# A nanobody against ubiquitin-related modifier 1

A leucine juts from the tail of ubiquitin-related modifier 1, just before the histidine and two glycines that end the chain. The site considered here runs from that tail across a hydrophobic stretch of sheet to an acidic loop, and the binder is a 122-residue nanobody.

Target sequence: MASDTLSLKIEFGGGLELLFSNIRSHKITLPHLVPIDNSMDGTSHVPSSSTPPSATDGDKPIKTKPADVTYLMHYLRDNLLKERAELFMENGTVRPGILVLINDTDWELEGEGEYELKDGDEIVFISTLHGG

Starting nanobody: QVQLQESGGGLVQAGGSLRLSCAASGTISRIINMGWYRQAPGKERELVAGIDSDGGTAYADSVKGRFTISRDNAKNTVYLQMNSLKPEDTAVYYCAVLVRDPYVPGTYRWYWGQGTQVTVSS

Backbone model:
């Protein structure tokens, strides 16, 4: 049967390892479907790493979407990052000077934060050290 | 195809010094980042020091003030000068480079050395 979760390999380089307990490689499990968060104007963003809500939560179904790289970045910030979140994320995306690779390819070619994660994906975040 | 040749490891007494070298050869396009990692038995591989194409550096807290990373771009070589060595520095040290693929746009490859043993006796 299709899995409800994604298994991902996340790597950090260029010094970002230091923000993540100096561990380069991380195996991360995410839900395949995540809640849609339309409250950006309300400034509340509470990403969840738990199982998705049931299909019927009371009388209203909760709308979901496939997990994307934006969801992953918030997950990493909220669950693995030890300190200094501004060195990883800025304005809802990676800090300028971080190279993001999706399966060895620059994420600019894959849709950046909107790239839909697939089981087995390898996502790499690499900081430039200059100026940092 | 990039080959990495590491040298400079060995056995040294605490307080001593070693200098590691890692030379990249083969079909070398743009090297984006070079670094040294280490792995002691039973531990995760960890960053020791990194250096980018513009000379920016980063160091693990455990080695700051004792280790210095540098690179010679003309030789595609990265160095790690290790001073005031401690038994806790005992590990296999790996050179790693990130290289932009010269043929596939937007693609990058990591290359790793085979590792060199550094053993610091008390």

All structures and binding outcomes here are a computer model's predictions, not measurements. Numbering is sequential along each chain rather than by an antibody scheme.

At the start, the binder's CDR2 meets the target's tail at L129 and H130. CDR3 covers the target's L99, L101 and I126 and pairs with the backbone of its D104 and D106, while the framework meets target E17, L18, N22 and R24. Substitutions always refer to the binder.

## 1. N33L and A58V

N33 in CDR1 only grazes the target's G14, S127 and L129, while A58 in CDR2 rests against L129. The variant is favored by the calculation and becomes the best design so far.

Both new side chains contact L129, and V58 also reaches target G15. Binder E46 trades its hydrogen bond to target N22 for simple contact. Better burial of the tail leucine is a plausible reason, though the credit cannot be divided.

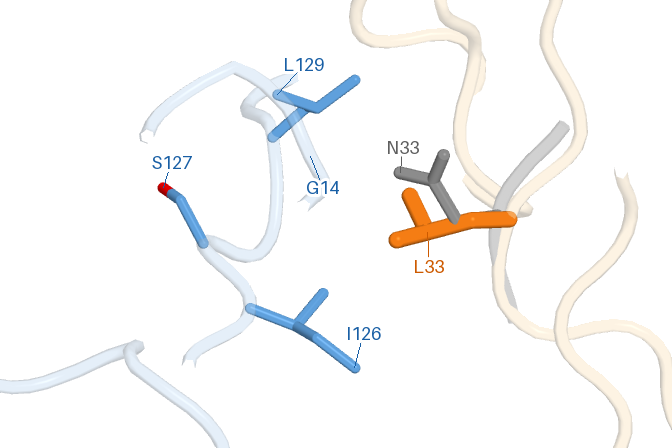
N33L beside target G14, S127 and L129, with the old side chain gray, the new one orange and target residues blue. Here and below, any dashes link polar atoms that lie close in one sampled model; a bond that most other predictions lack is treated as absent in the text.

## 2. T107G and W110F

In CDR3, T107 lies against target D104, and W110 against target R24 and I126. This pair comes out far behind in the prediction and is dropped.

The model cannot place the variant reliably, so there are no new contacts to read. Glycine may loosen the loop, or the smaller ring may cover too little.

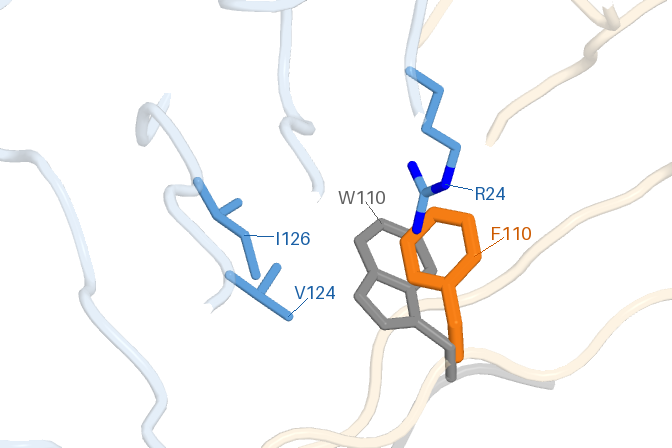
W110F near target R24, V124 and I126, overlaid on the earlier pose.

## 3. T107V and Y108R

T107 borders target D104. Y108 covers target L99 and L101 and makes a backbone hydrogen bond with D104. The variant is a far poorer predicted binder and is set aside.

Its position on the target is uncertain. Arginine would bring charge onto two leucines, a likely mismatch, although losing the threonine hydroxyl could also matter.

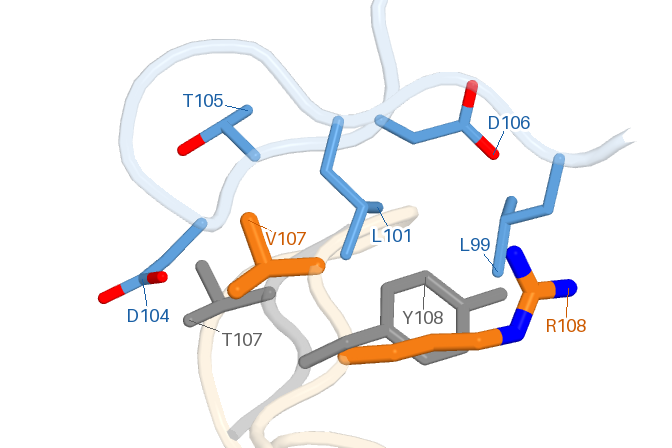
Y108R and T107V with target L99, L101 and D104, superimposed on the earlier pose.

## 4. D52Y, L98V and R109K

D52 in CDR2 touches target L129 and hydrogen-bonds to its backbone. In CDR3, L98 contacts target I126 and R109 forms a salt bridge with target D104. By the model, this variant is much less likely to bind, and it is discarded.

No dependable complex emerges. Tyrosine may crowd the tail, while valine and lysine may fall short of their partners.

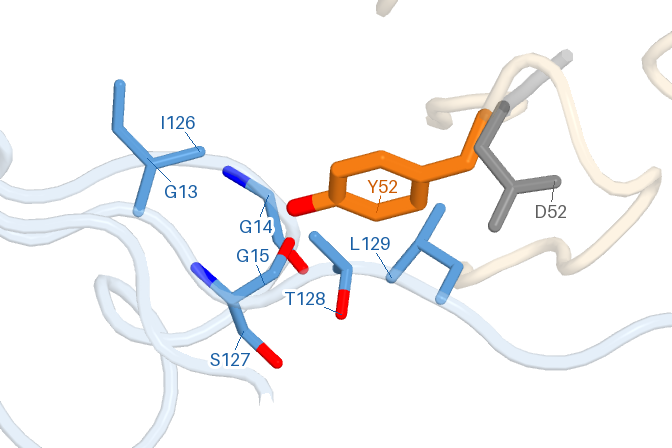
D52Y near target G14, T128 and L129, shown on the earlier pose.

## 5. L33R, V58L, P105G and G106T

L33 and V58 flank target L129, with V58 also touching G15. In CDR3, P105 brushes target L109, and G106 pairs backbone to backbone with target D106. The set is predicted to be strongly deleterious and is not kept.

The binding mode is unresolved. Disturbing both the leucine's surroundings and the shape of CDR3 could explain the loss.

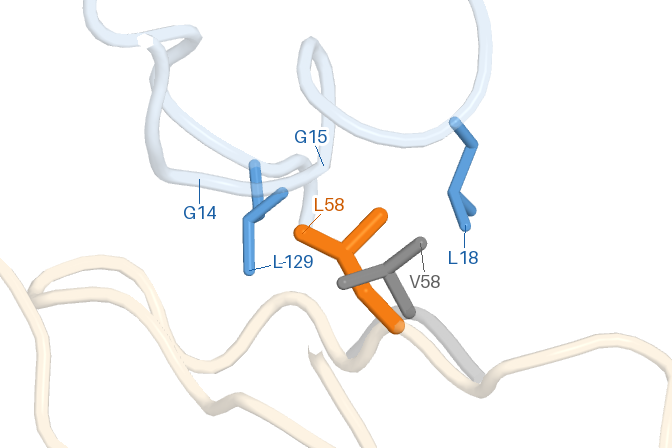
V58L beside target G15, L18 and L129, placed on the earlier pose.

## 6. L33K, D52S, G56F and Y108W

L33 and D52 meet target L129, G56 in CDR2 skims the tail, and Y108 covers target L99 and L101. The calculation heavily disfavors the variant, so the best design so far stands.

With no trustworthy structure, the cause is open. Lysine may be a poor neighbor for L129, and tryptophan may not fit the tyrosine's space.

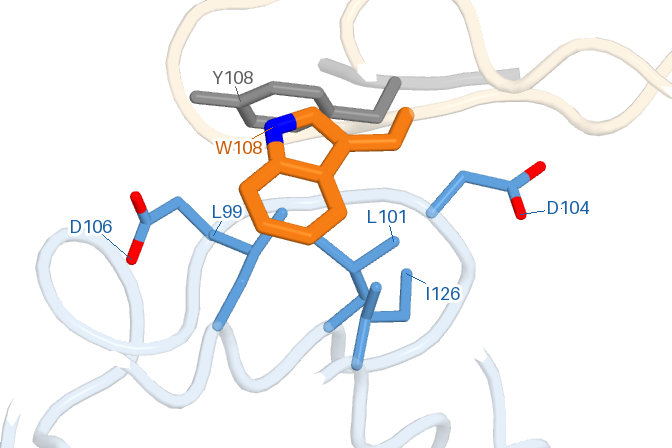
Y108W near target L99, L101 and D104, overlaid on the earlier pose.

## 7. L33I, G50R, G55A and V58A

L33 and V58 contact target L129, while CDR2's G50 and G55 lie at the fringes of target L129 and G131, respectively. The variant falls far behind in the prediction and is dropped.

The model settles on no clear arrangement. Alanine at 58 was tolerated at the start, so a likelier culprit is the large arginine replacing G50.

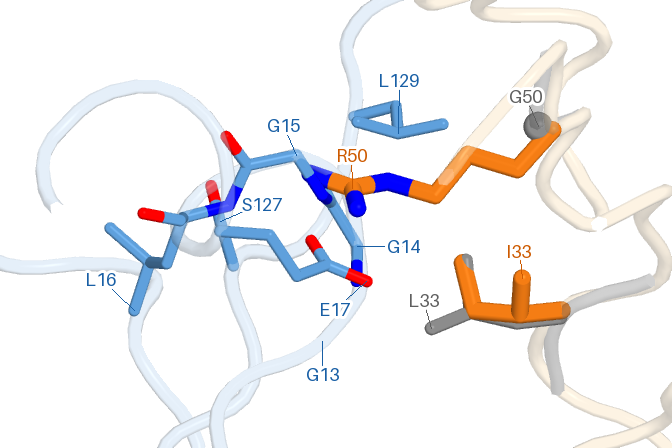
L33I and G50R near target G14, E17 and L129, superimposed on the earlier pose.

## 8. D101S, P105I and W110F

In CDR3, D101 has no consistent partner, P105 brushes target L109, and W110 lies against target R24 and I126. The result is a better predicted binder, and all three substitutions carry forward.

The new residues behave much like the old, and binder E46 loses contact with target N22, so the contacts do not explain the gain. Phenylalanine's acceptability here points to T107G as the likelier problem in variant 2.

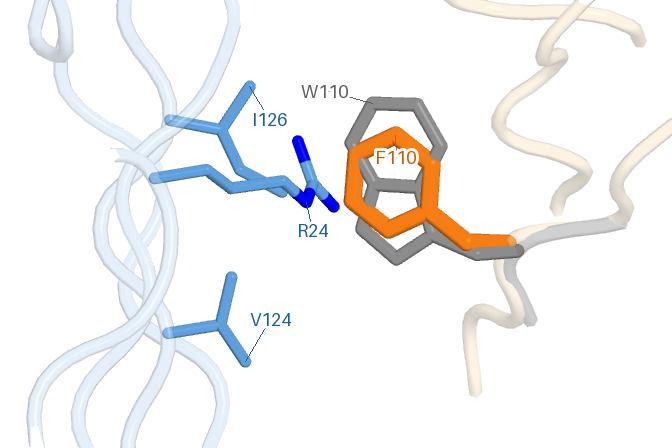
W110F against target R24, V124 and I126.

## 9. L33A, G56A, R109Y and F110L

L33 contacts target L129 and G56 skims the tail. R109 pairs with target D104, and F110 covers target R24 and I126. This combination is strongly disfavored by the calculation and is discarded.

No reliable placement is found. Tyrosine cannot keep the salt bridge, and the smaller residues at 33 and 110 probably bury less surface.

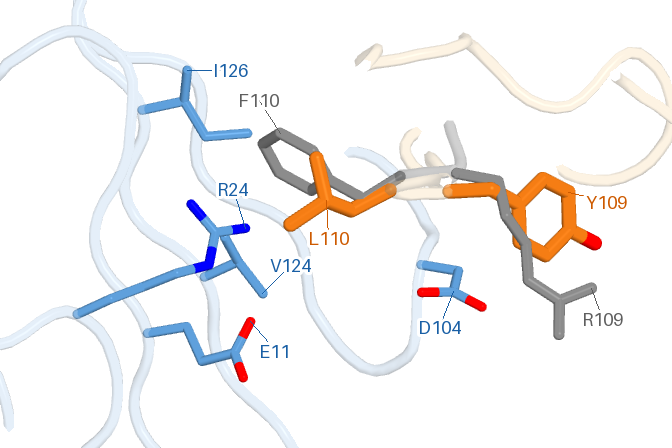
F110L and R109Y near target R24, D104 and I126, shown on the earlier pose.

## 10. L33N and F110V

L33 touches target L129, and F110 spans target R24 and I126. The model rates the variant far less likely to bind, and it is not kept.

The complex is poorly defined. Because the starting design accommodates N33, suspicion falls mainly on valine, which may be too short to replace an aromatic ring.

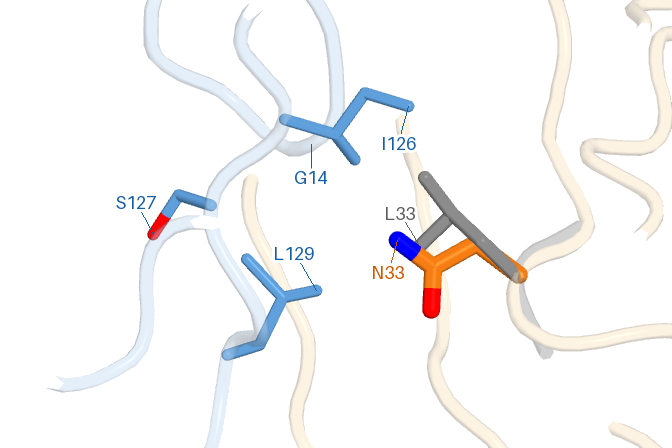
L33N beside target G14, S127 and L129, placed on the earlier pose.

## 11. D52S, L98I, T107E and F110I

D52 hydrogen-bonds to the backbone of target L129 and H130. L98 and F110 share target I126, and T107 adjoins target D104. These substitutions are predicted to be highly deleterious and are dropped.

The model offers no convincing fit. Glutamate could repel D104, and position 110 again loses its ring.

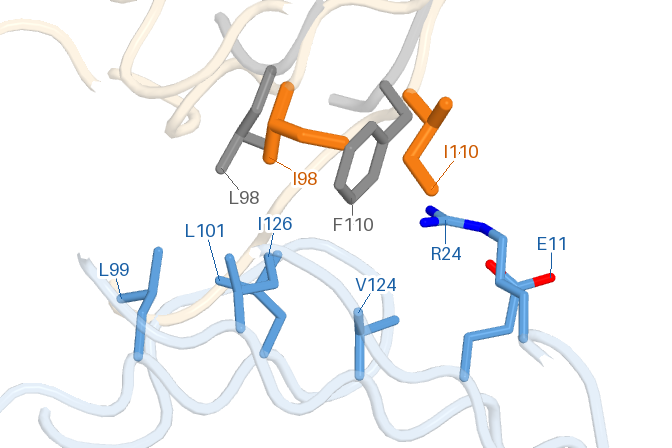
F110I and L98I near target R24, L101 and I126, overlaid on the earlier pose.

## 12. G56F and L98I

G56 makes only glancing contact with target L129 and H130, and L98 rests on target I126. The variant comes out behind in the prediction, leaving the best design so far unchanged.

F56 now lies against both tail residues, I98 keeps I126, and binder F110 adds target V124. However, binder D52 loses its hydrogen bond to the L129 backbone. The added ring may nudge the tail aside, though L98I could also contribute.

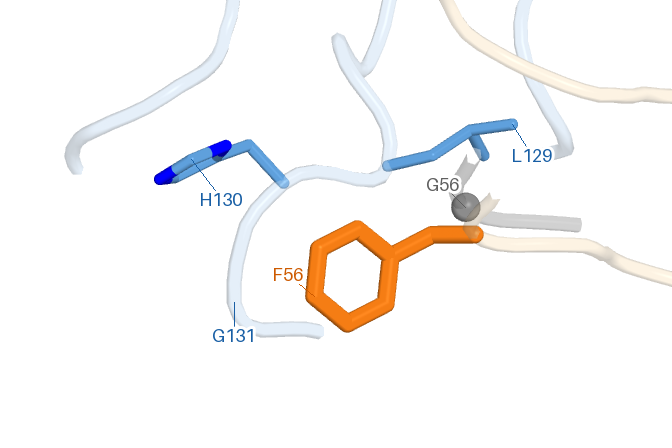
G56F beside target L129, H130 and G131.

## 13. L33Q, D52L, Y59L and G106K

L33 and D52 contact target L129, with D52 also bonding to the tail backbone. Y59 in CDR2 grazes target L18, and G106 pairs with the backbone of target D106. The calculation favors this variant, which becomes the best design so far.

Q33 hydrogen-bonds to the backbone of target S127 and touches T128. L52 nestles among target G14, T128, L129 and H130, and binder S53 gains a backbone hydrogen bond with T128. V58 leaves target G15 and L129, while L59 remains peripheral.

K106 keeps the backbone pairing, leans on target D106 and L109, and forms a salt bridge with target E108. A better-seated tail and complementary charge probably both help, but no substitution is tested alone.

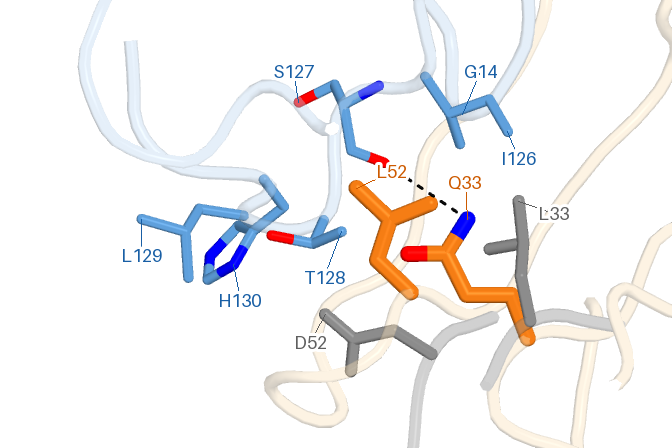
D52L and L33Q among target G14, S127, T128, L129 and H130.

## 14. L52F and S53A

L52 sits between target G14 and the tail, and S53 touches target T128 and bonds to its backbone. The variant is a poorer predicted binder and is set aside.

F52 keeps the same neighbors, but A53 has no lasting contact. Binder D54 loses its hydrogen bonds to the backbone of target T128 and H130, and its contact with L129, although V58 regains target G15. Either the bulkier ring or the missing hydroxyl may pull CDR2 out of register.

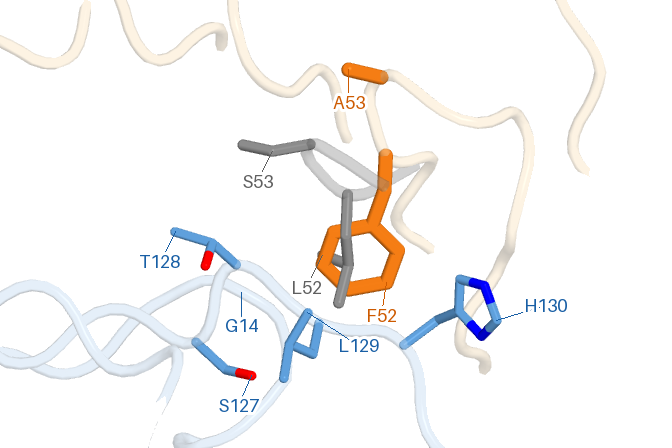
L52F and S53A beside target G14, T128, L129 and H130.

## 15. Q33L, D54A, Y108G and F110W

Q33 bonds to the backbone of target S127, and D54 to target T128 and H130. Y108 covers target L99 and L101, and F110 covers target R24 and I126. Predicted binding is far poorer, and the variant is dropped.

Its placement is uncertain. L33 and W110 both served in earlier designs, so removing the Y108 ring or the D54 carboxylate is the likelier cause.

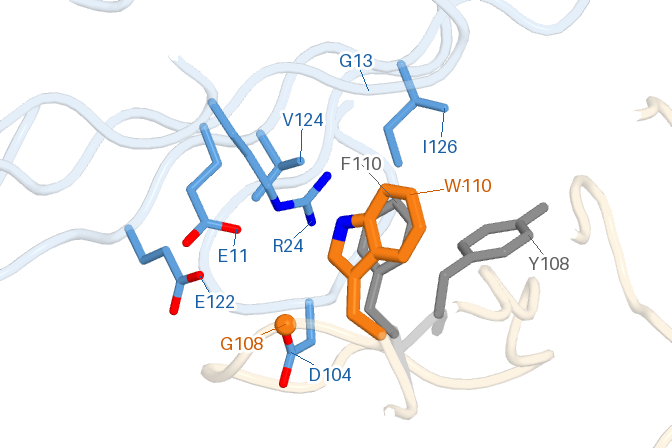
F110W and Y108G near target R24, D104 and I126, superimposed on the earlier pose.

## What the predictions favor

The best design overall is variant 13, a far better predicted binder than the start, with a confidently modelled interface. It carries N33Q, D52L, A58V, Y59L, D101S, P105I, G106K and W110F.

Final nanobody: QVQLQESGGGLVQAGGSLRLSCAASGTISRIIQMGWYRQAPGKERELVAGILSDGGTVLADSVKGRFTISRDNAKNTVYLQMNSLKPEDTAVYYCAVLVRSPYVIKTYRFYWGQGTQVTVSS

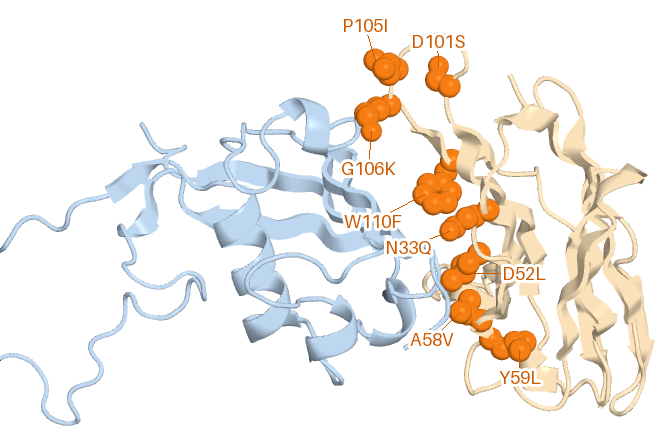
The final complex, with the target pale blue, the binder pale orange and side chains that differ from the start as orange spheres.

At the target's tail, the predictions favor a binder leucine at 52 surrounded by hydrogen-bonding partners: Q33, S53 and D54. Over the sheet, they favor L98, tyrosine at 108 and an aromatic ring at 110, either phenylalanine or tryptophan. At the acidic loop, they favor backbone pairing through 106 and 108, with T107 retained and positive K106 and R109 facing target E108 and D104. Framework Y37, E46, L47 and W112 complete the interface around target E17, L18, N22 and R24, but are never varied.

Designs fare worse in the model when they add bulky rings at 52 or 56, put arginine or lysine at 33, replace T107, Y108 or R109, or make 110 aliphatic. Each of these changes comes with others, so they are patterns to avoid rather than isolated effects.